Design review: a minibinder against a pentatricopeptide repeat protein

Target, a pentatricopeptide repeat-containing protein from Pentapetalae, possibly a single domain: MVDLFARAGCLEEAVNLIEEMPFQADSSLWSSILRGCTVHGDKNLGKKVAKRIIELDPVNSGAYVQLSNIFTNSREWERSLSVRKAMRDKQVKKNPGCSWG

Starting binder, 68 residues: SPSRTVTVVVEPGGRRVVVTLDKRDPREAARKMYEIGKKDPSTMMLLLRELVKKDPRLMLQILRILLQ

This is the structural model for those sequences.
Amino acid sequence: MVDLFARAGCLEEAVNLIEEMPFQADSSLWSSILRGCTVHGDKNLGKKVAKRIIELDPVNSGAYVQLSNIFTNSREWERSLSVRKAMRDKQVKKNPGCSWG
Amino acid sequence: SPSRTVTVVVEPGGRRVVVTLDKRDPREAARKMYEIGKKDPSTMMLLLRELVKKDPRLMLQILRILLQ
Repeated sequence: MVDLFARAGCLEEAVNLIEEMPFQADSSLWSSILRGCTVHGDKNLGKKVAKRIIELDPVNSGAYVQLSNIFTNSREWERSLSVRKAMRDKQVKKNPGCSWG
Repeated sequence: SPSRTVTVVVEPGGRRVVVTLDKRDPREAARKMYEIGKKDPSTMMLLLRELVKKDPRLMLQILRILLQ
């Protein structure tokens, strides 16, 4: 079903509908849209949506990976690296795992 | 009396499309939208846009199903 939205160029309109609602959509809905952006290669919308998922769920590793991949595919190497570092920094804070205690 | 259904009407290109949706059956509502969207994605999006004005929670439920 998501490929119908991507092929028709309807993913941006879906984002507009969600943003017009009087309540905030959860990261699960945004993740479904991000999958459509990935399949369709919609880099600009994909960046916007991945950042929204990270805001709502800062430990969502999938969103970090997809955002990094979008930057890599756009040859934005520094931004891709920055996303990977941010992902690692969040995991290091959450799981301070290498200390000997 | 509380309404169990919501009706959305759009007129793309002057052709009237009327869809009545059961608030208690979001899966069937999504199926109706999917069948419309397979043939005419623009009309599906117009219907969803009218739906958000009338019942944004049902619109969200339908959209969640359609994006799976």

The site is mostly helical. Target L4, F5, L17, I18, L29 and I33, with loop residues M21 and F23, offer a nonpolar surface, accompanied by acidic E13, E20 and D26. The binder meets it mainly with helices 2 and 3. All structures and outcomes described here are computed predictions, unverified by experiment.

Each round mutates the baseline, the best design so far. Target residues are always labelled as such; all others belong to the binder.

1. Following R49V, the complex shows greatly impaired predicted binding. R49, on helix 2, forms salt bridges with target E13 and E20 and lies against target L17. Valine is short and uncharged, so it can replace neither bridge, which probably explains why the mutant cannot be placed reliably on the target. The starting design remains the baseline.

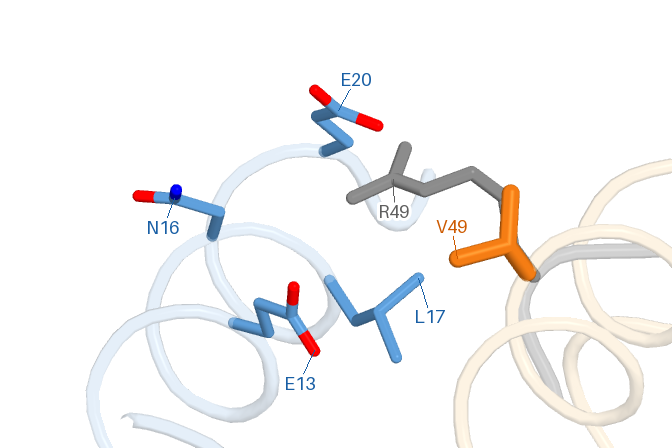
R49V beside target E13, N16, L17 and E20, with the old side chain gray, the new one orange and target residues blue. These views use one predicted model apiece and draw its polar contacts as dashes; the text goes by what most predictions agree on, which may be fewer bonds.

2. When V52H+L60R is introduced, the modelled complex is weaker. On helix 2, V52 only grazes the target, whereas histidine rests against target E20 and M21 and hydrogen-bonds to the former's backbone. On helix 3, R60 keeps the leucine's contacts with target M21 and F23 and adds a salt bridge to target D26. The new bonds may not repay the cost of partly burying polar groups, though neither mutation is tested alone. Both are dropped.

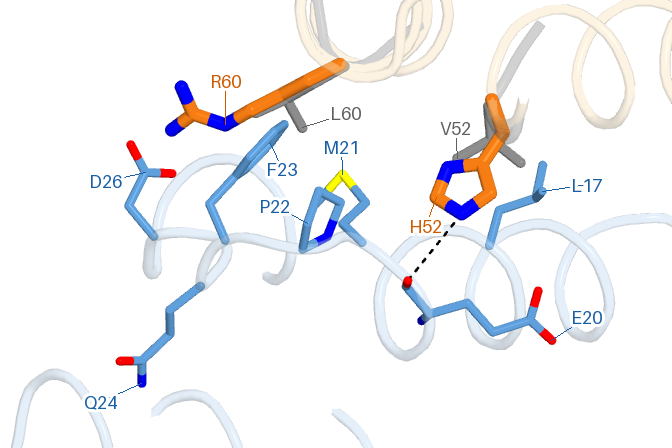
V52H+L60R with target E20, M21, F23 and D26.

3. The predicted interface with P41L+L60W is about as good as the baseline's. L41, on helix 2, adds target L4 and C10 to the proline's contact with target A8. W60 spreads beyond target M21 and F23 to target I18, Q24, A25 and L29. However, P56 loses target P22 and F23, and M45 loses target C10, so gains and losses may cancel. The baseline stays.

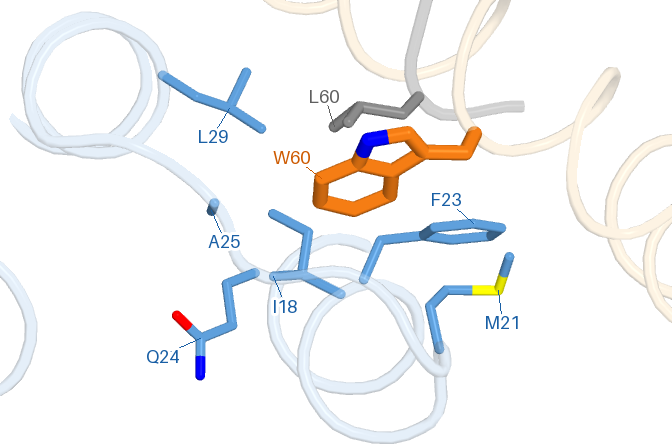
L60W with target I18, M21, F23, Q24, A25 and L29.

4. The binder with S42A+M45F is predicted to outbind the baseline. Both positions are on helix 2. F45 keeps the methionine's contacts with target F5, C10 and E13 and also reaches target L17. Nearby, L48 gains target L17 and V52 gains target M21, while M44 loses target F5 and P41 shifts from target A8 to R7. A rigid aromatic ring plausibly fills this largely nonpolar patch better. Position 42 makes no lasting contact either way, but alanine may stabilize the helix, so the credit cannot be divided. Both mutations enter the baseline.

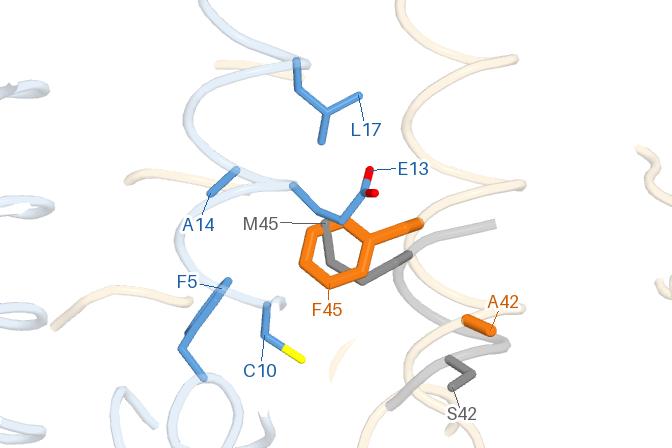
S42A+M45F with target F5, C10, E13, A14 and L17.

5. Following R49S+L67Y, computed binding is severely impaired. S49 hydrogen-bonds to target E20 but gives up both salt bridges. On helix 3, L67 sits against target F5, S32 and I33; tyrosine leaves target S32, reaches target L11 and A14, and hydrogen-bonds to the backbone of target F5 and C10. F45 also loses target F5. Round 1 makes the missing arginine a likely cause, although the bulky tyrosine may contribute. Neither is kept.

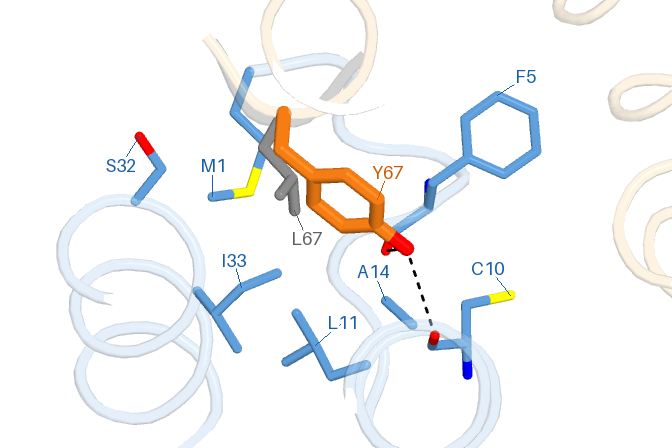
L67Y with target F5, C10, L11, A14, S32 and I33.

6. When F45W+R64F is introduced, the complex is predicted to be weaker. W45 retains the phenylalanine's partners and adds target A14. On helix 3, F64 trades a salt bridge to target D26 and a hydrogen bond to target S28 for contact with target L29. Backbone hydrogen bonds from L66 and Q68 to the target's first residues also disappear. The polar losses may outweigh the added packing, and the pair is discarded.

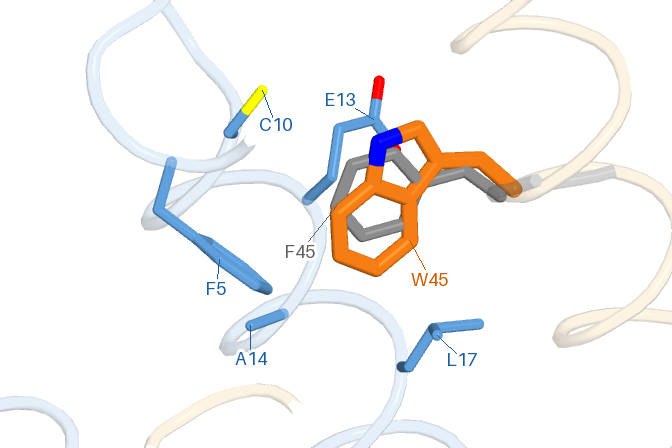
F45W with target F5, C10, E13, A14 and L17.

7. The modelled interface with R49A+L60R is far poorer than the baseline's. No dependable bound arrangement emerges. Alanine cannot pair with target E13 and E20, and arginine brings charge to the spot where L60 meets target M21, F23 and L29. Either could hurt, but every replacement of R49 tried accompanies a large predicted loss. The baseline is unchanged.

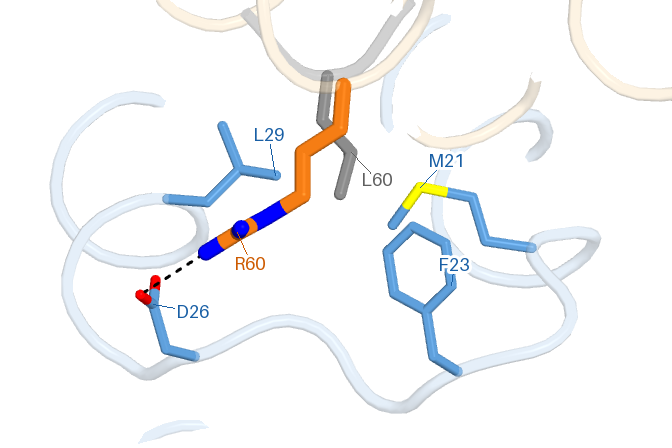
L60R with target M21, F23, D26 and L29.

8. The binder with M59A is expected to bind more tightly than the baseline. M59, on helix 3, lies against target L17 and M21, while alanine just brushes target M21, and L63 loses target A14. The contacts do not explain the gain. Alanine may relieve crowding or favor the helix, and it has no flexible side chain to immobilize on binding. M59A is carried forward alongside S42A+M45F.

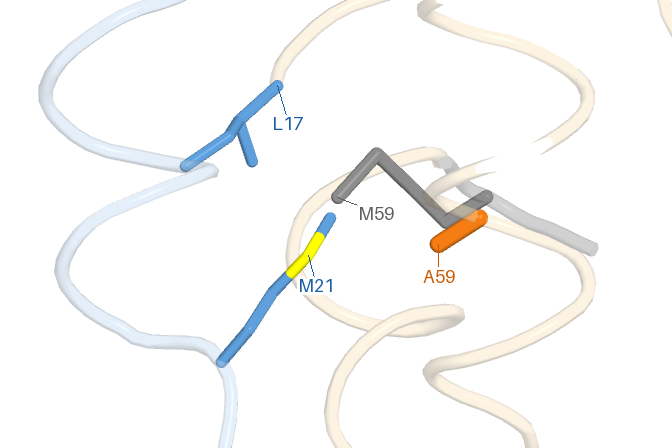
M59A with target L17 and M21.

9. Following M44I+R57A, predicted binding falls sharply. On helix 2, I44 fails to hold the methionine's contact with target L4. On helix 3, A57 scarcely reaches target F23, against which the arginine rests. F45 also loses target L17, and Q68 loses its backbone bond to target M1. Both positions may need the reach of a long side chain, though their effects are not separated. Neither mutation is retained.

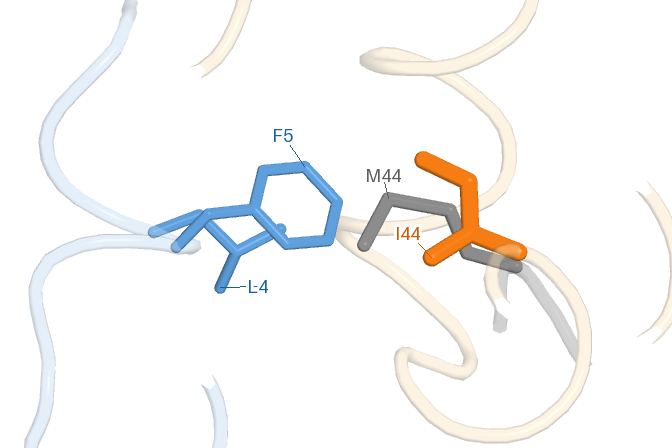
M44I with target L4 and F5.

10. When M44Y is introduced, the computed complex is much weaker. Tyrosine keeps target L4 and adds target F5, yet P41 loses target R7, F45 loses target L17 and L67 loses target S32. The stiff ring may shift the binder at its neighbors' expense. Together with round 9, this suggests that flexible, unbranched methionine fits here particularly well. M44 stays.

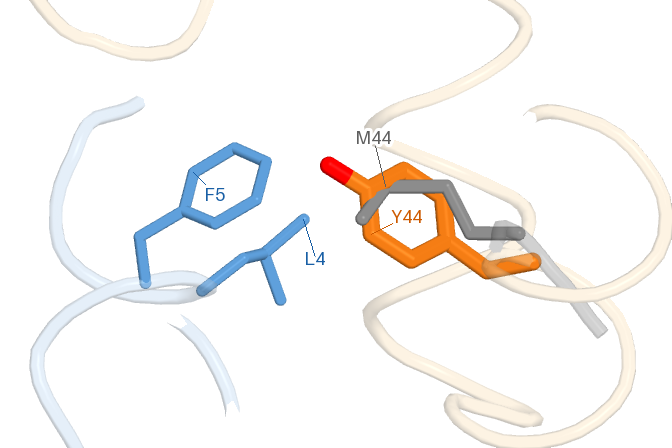
M44Y with target L4 and F5.

11. The interface with R31Q+L67R is predicted to be far worse than the baseline's. The mutant has no trustworthy docked position. R31, on helix 1, makes only glancing contact with target M1, whereas L67 nestles against target F5, S32 and I33. Putting a charge into that mostly nonpolar patch seems the likelier cause, although R31Q is not tested alone. Both are set aside.

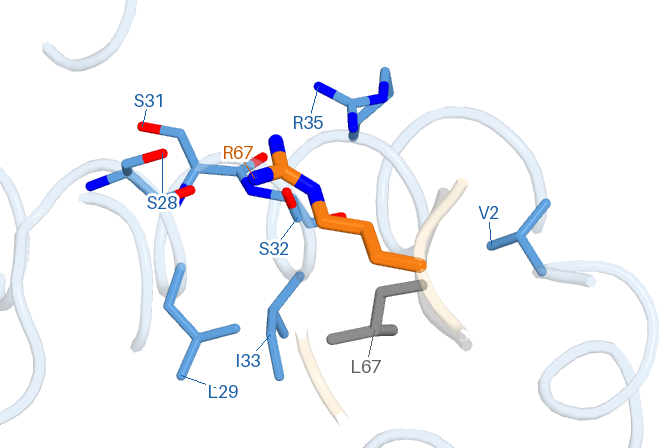
L67R, laid onto the baseline's pose, with target V2, L29, S32, I33 and R35.

12. The binder with P56H+L66V is predicted to underperform the baseline by a wide margin. These positions lie toward opposite ends of helix 3. H56 keeps target P22 but loses target F23. V66 touches target M1, giving up the leucine's contact with target F5 and its backbone hydrogen bond to target V2; Q68 loses its bond to target M1 too. Valine, which is less suited to helices, may disturb this backbone pairing while histidine loosens the other end. The baseline stands.

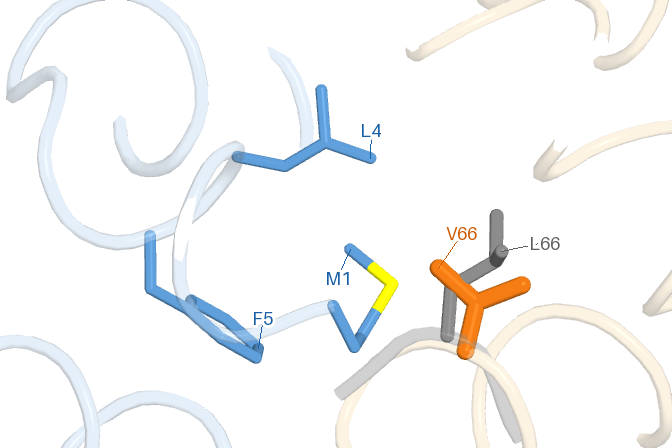
L66V with target M1, L4 and F5.

13. Following P41Y+P56I, modelled binding is greatly reduced. Y41 leaves target R7 to touch target C10 and hydrogen-bond to the backbone of target A8. I56 keeps target P22 and F23 and adds target M21. Meanwhile F45, R57 and L60 lose target L17, F23 and L29, respectively. The prolines may help set the geometry at the starts of their helices, although round 3 suggests that position 41 can tolerate leucine. Neither mutation goes forward.

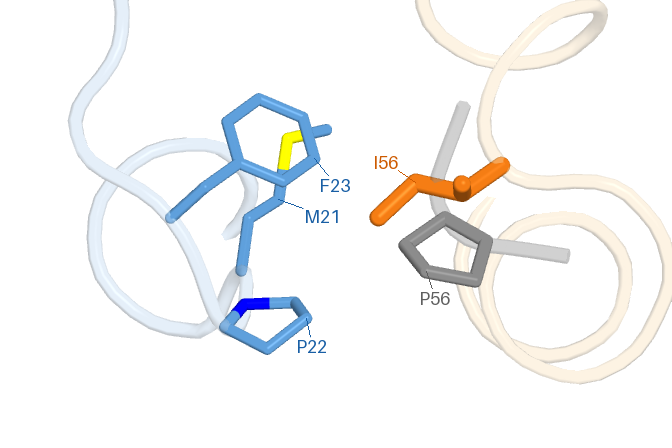
P56I with target M21, P22 and F23.

14. When L63W+L66Y is introduced, the expected complex is far weaker. In the baseline, both helix 3 leucines touch target F5, and L63 also meets target I18. The mutant cannot be positioned with confidence, so its contacts are unknown. Two large rings around the same target phenylalanine probably overcrowd the interface. Both leucines remain.

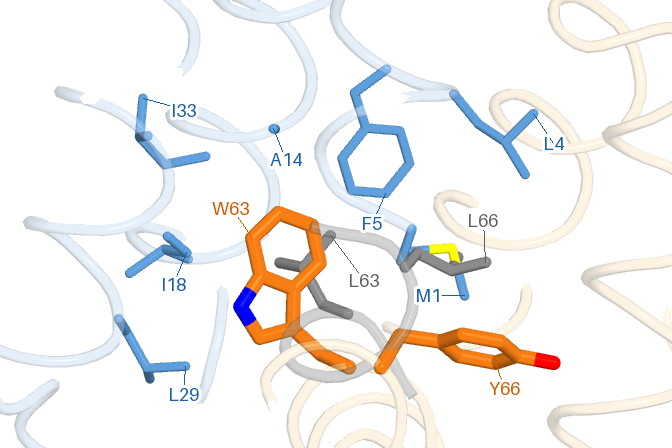
L63W+L66Y with target F5, A14, I18, L29 and I33.

15. The computed interface with V52F+R64S is worse than the baseline's. F52 adds target L17 to the valine's contact with target M21, but S64 loses the salt bridge to target D26 and hardly reaches target L29. P56, R57 and L60 also shed contacts. As in round 6, a larger aromatic comes with removal of R64, which suggests, without isolating it, that the bridge matters. The pair is dropped.

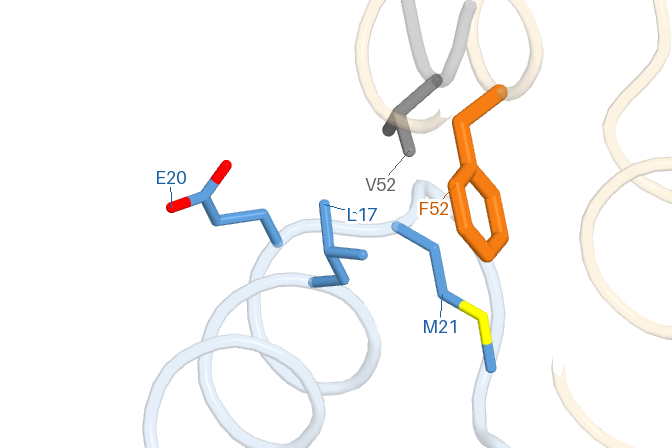
V52F with target L17, E20 and M21.

16. The binder with L48Q roughly matches the baseline in predicted binding. Glutamine on helix 2 lies against target L17 as leucine does, and Y34 gains contact with target D3. The glutamine's methylene groups apparently supply enough packing here. The baseline keeps L48.

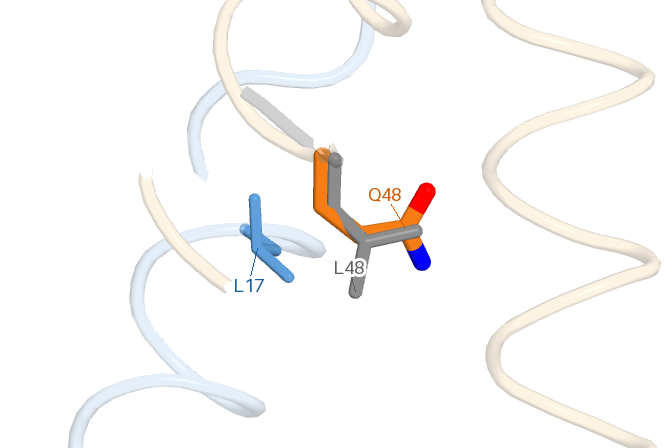
L48Q with target L17.

The best design carries S42A+M45F+M59A: SPSRTVTVVVEPGGRRVVVTLDKRDPREAARKMYEIGKKDPATMFLLLRELVKKDPRLALQILRILLQ

Its predicted binding is far better than the starting design's, and its interface is modelled with confidence.

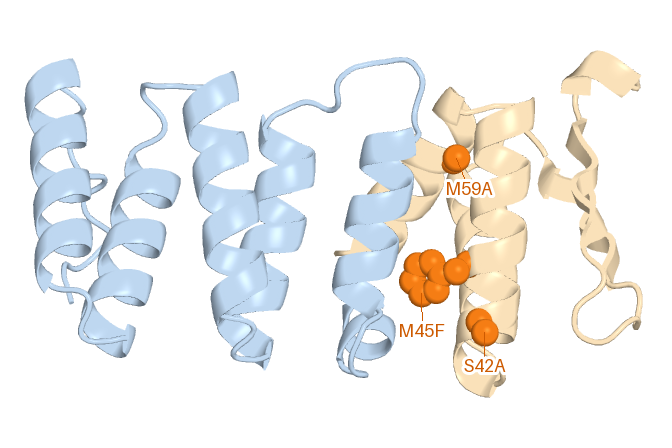
The final complex, with the target pale blue, the binder pale orange and the side chains of A42, F45 and A59 as orange spheres.

For this target, the predictions favor a closely fitted nonpolar face supported by arginines. The clearest requirement is R49, bridging target E13 and E20; R64 opposite target D26 has less direct support. Around target L4 and F5, they favor methionine at 44, phenylalanine at 45 (tested together with alanine at 42), and leucines at 63, 66 and 67. P56, R57 and L60 cover the target loop at M21 to F23, while L66 and Q68 pair with the backbone of the target's first residues. Position 59 does better with alanine than methionine, and position 48 accepts glutamine.

The predictions argue against removing the salt bridges, placing charge at 60 or 67, and putting large rings at 44 or at 63 and 66 together. Extra contacts at a mutated residue are a poor guide on their own, since they often come with losses elsewhere along the interface.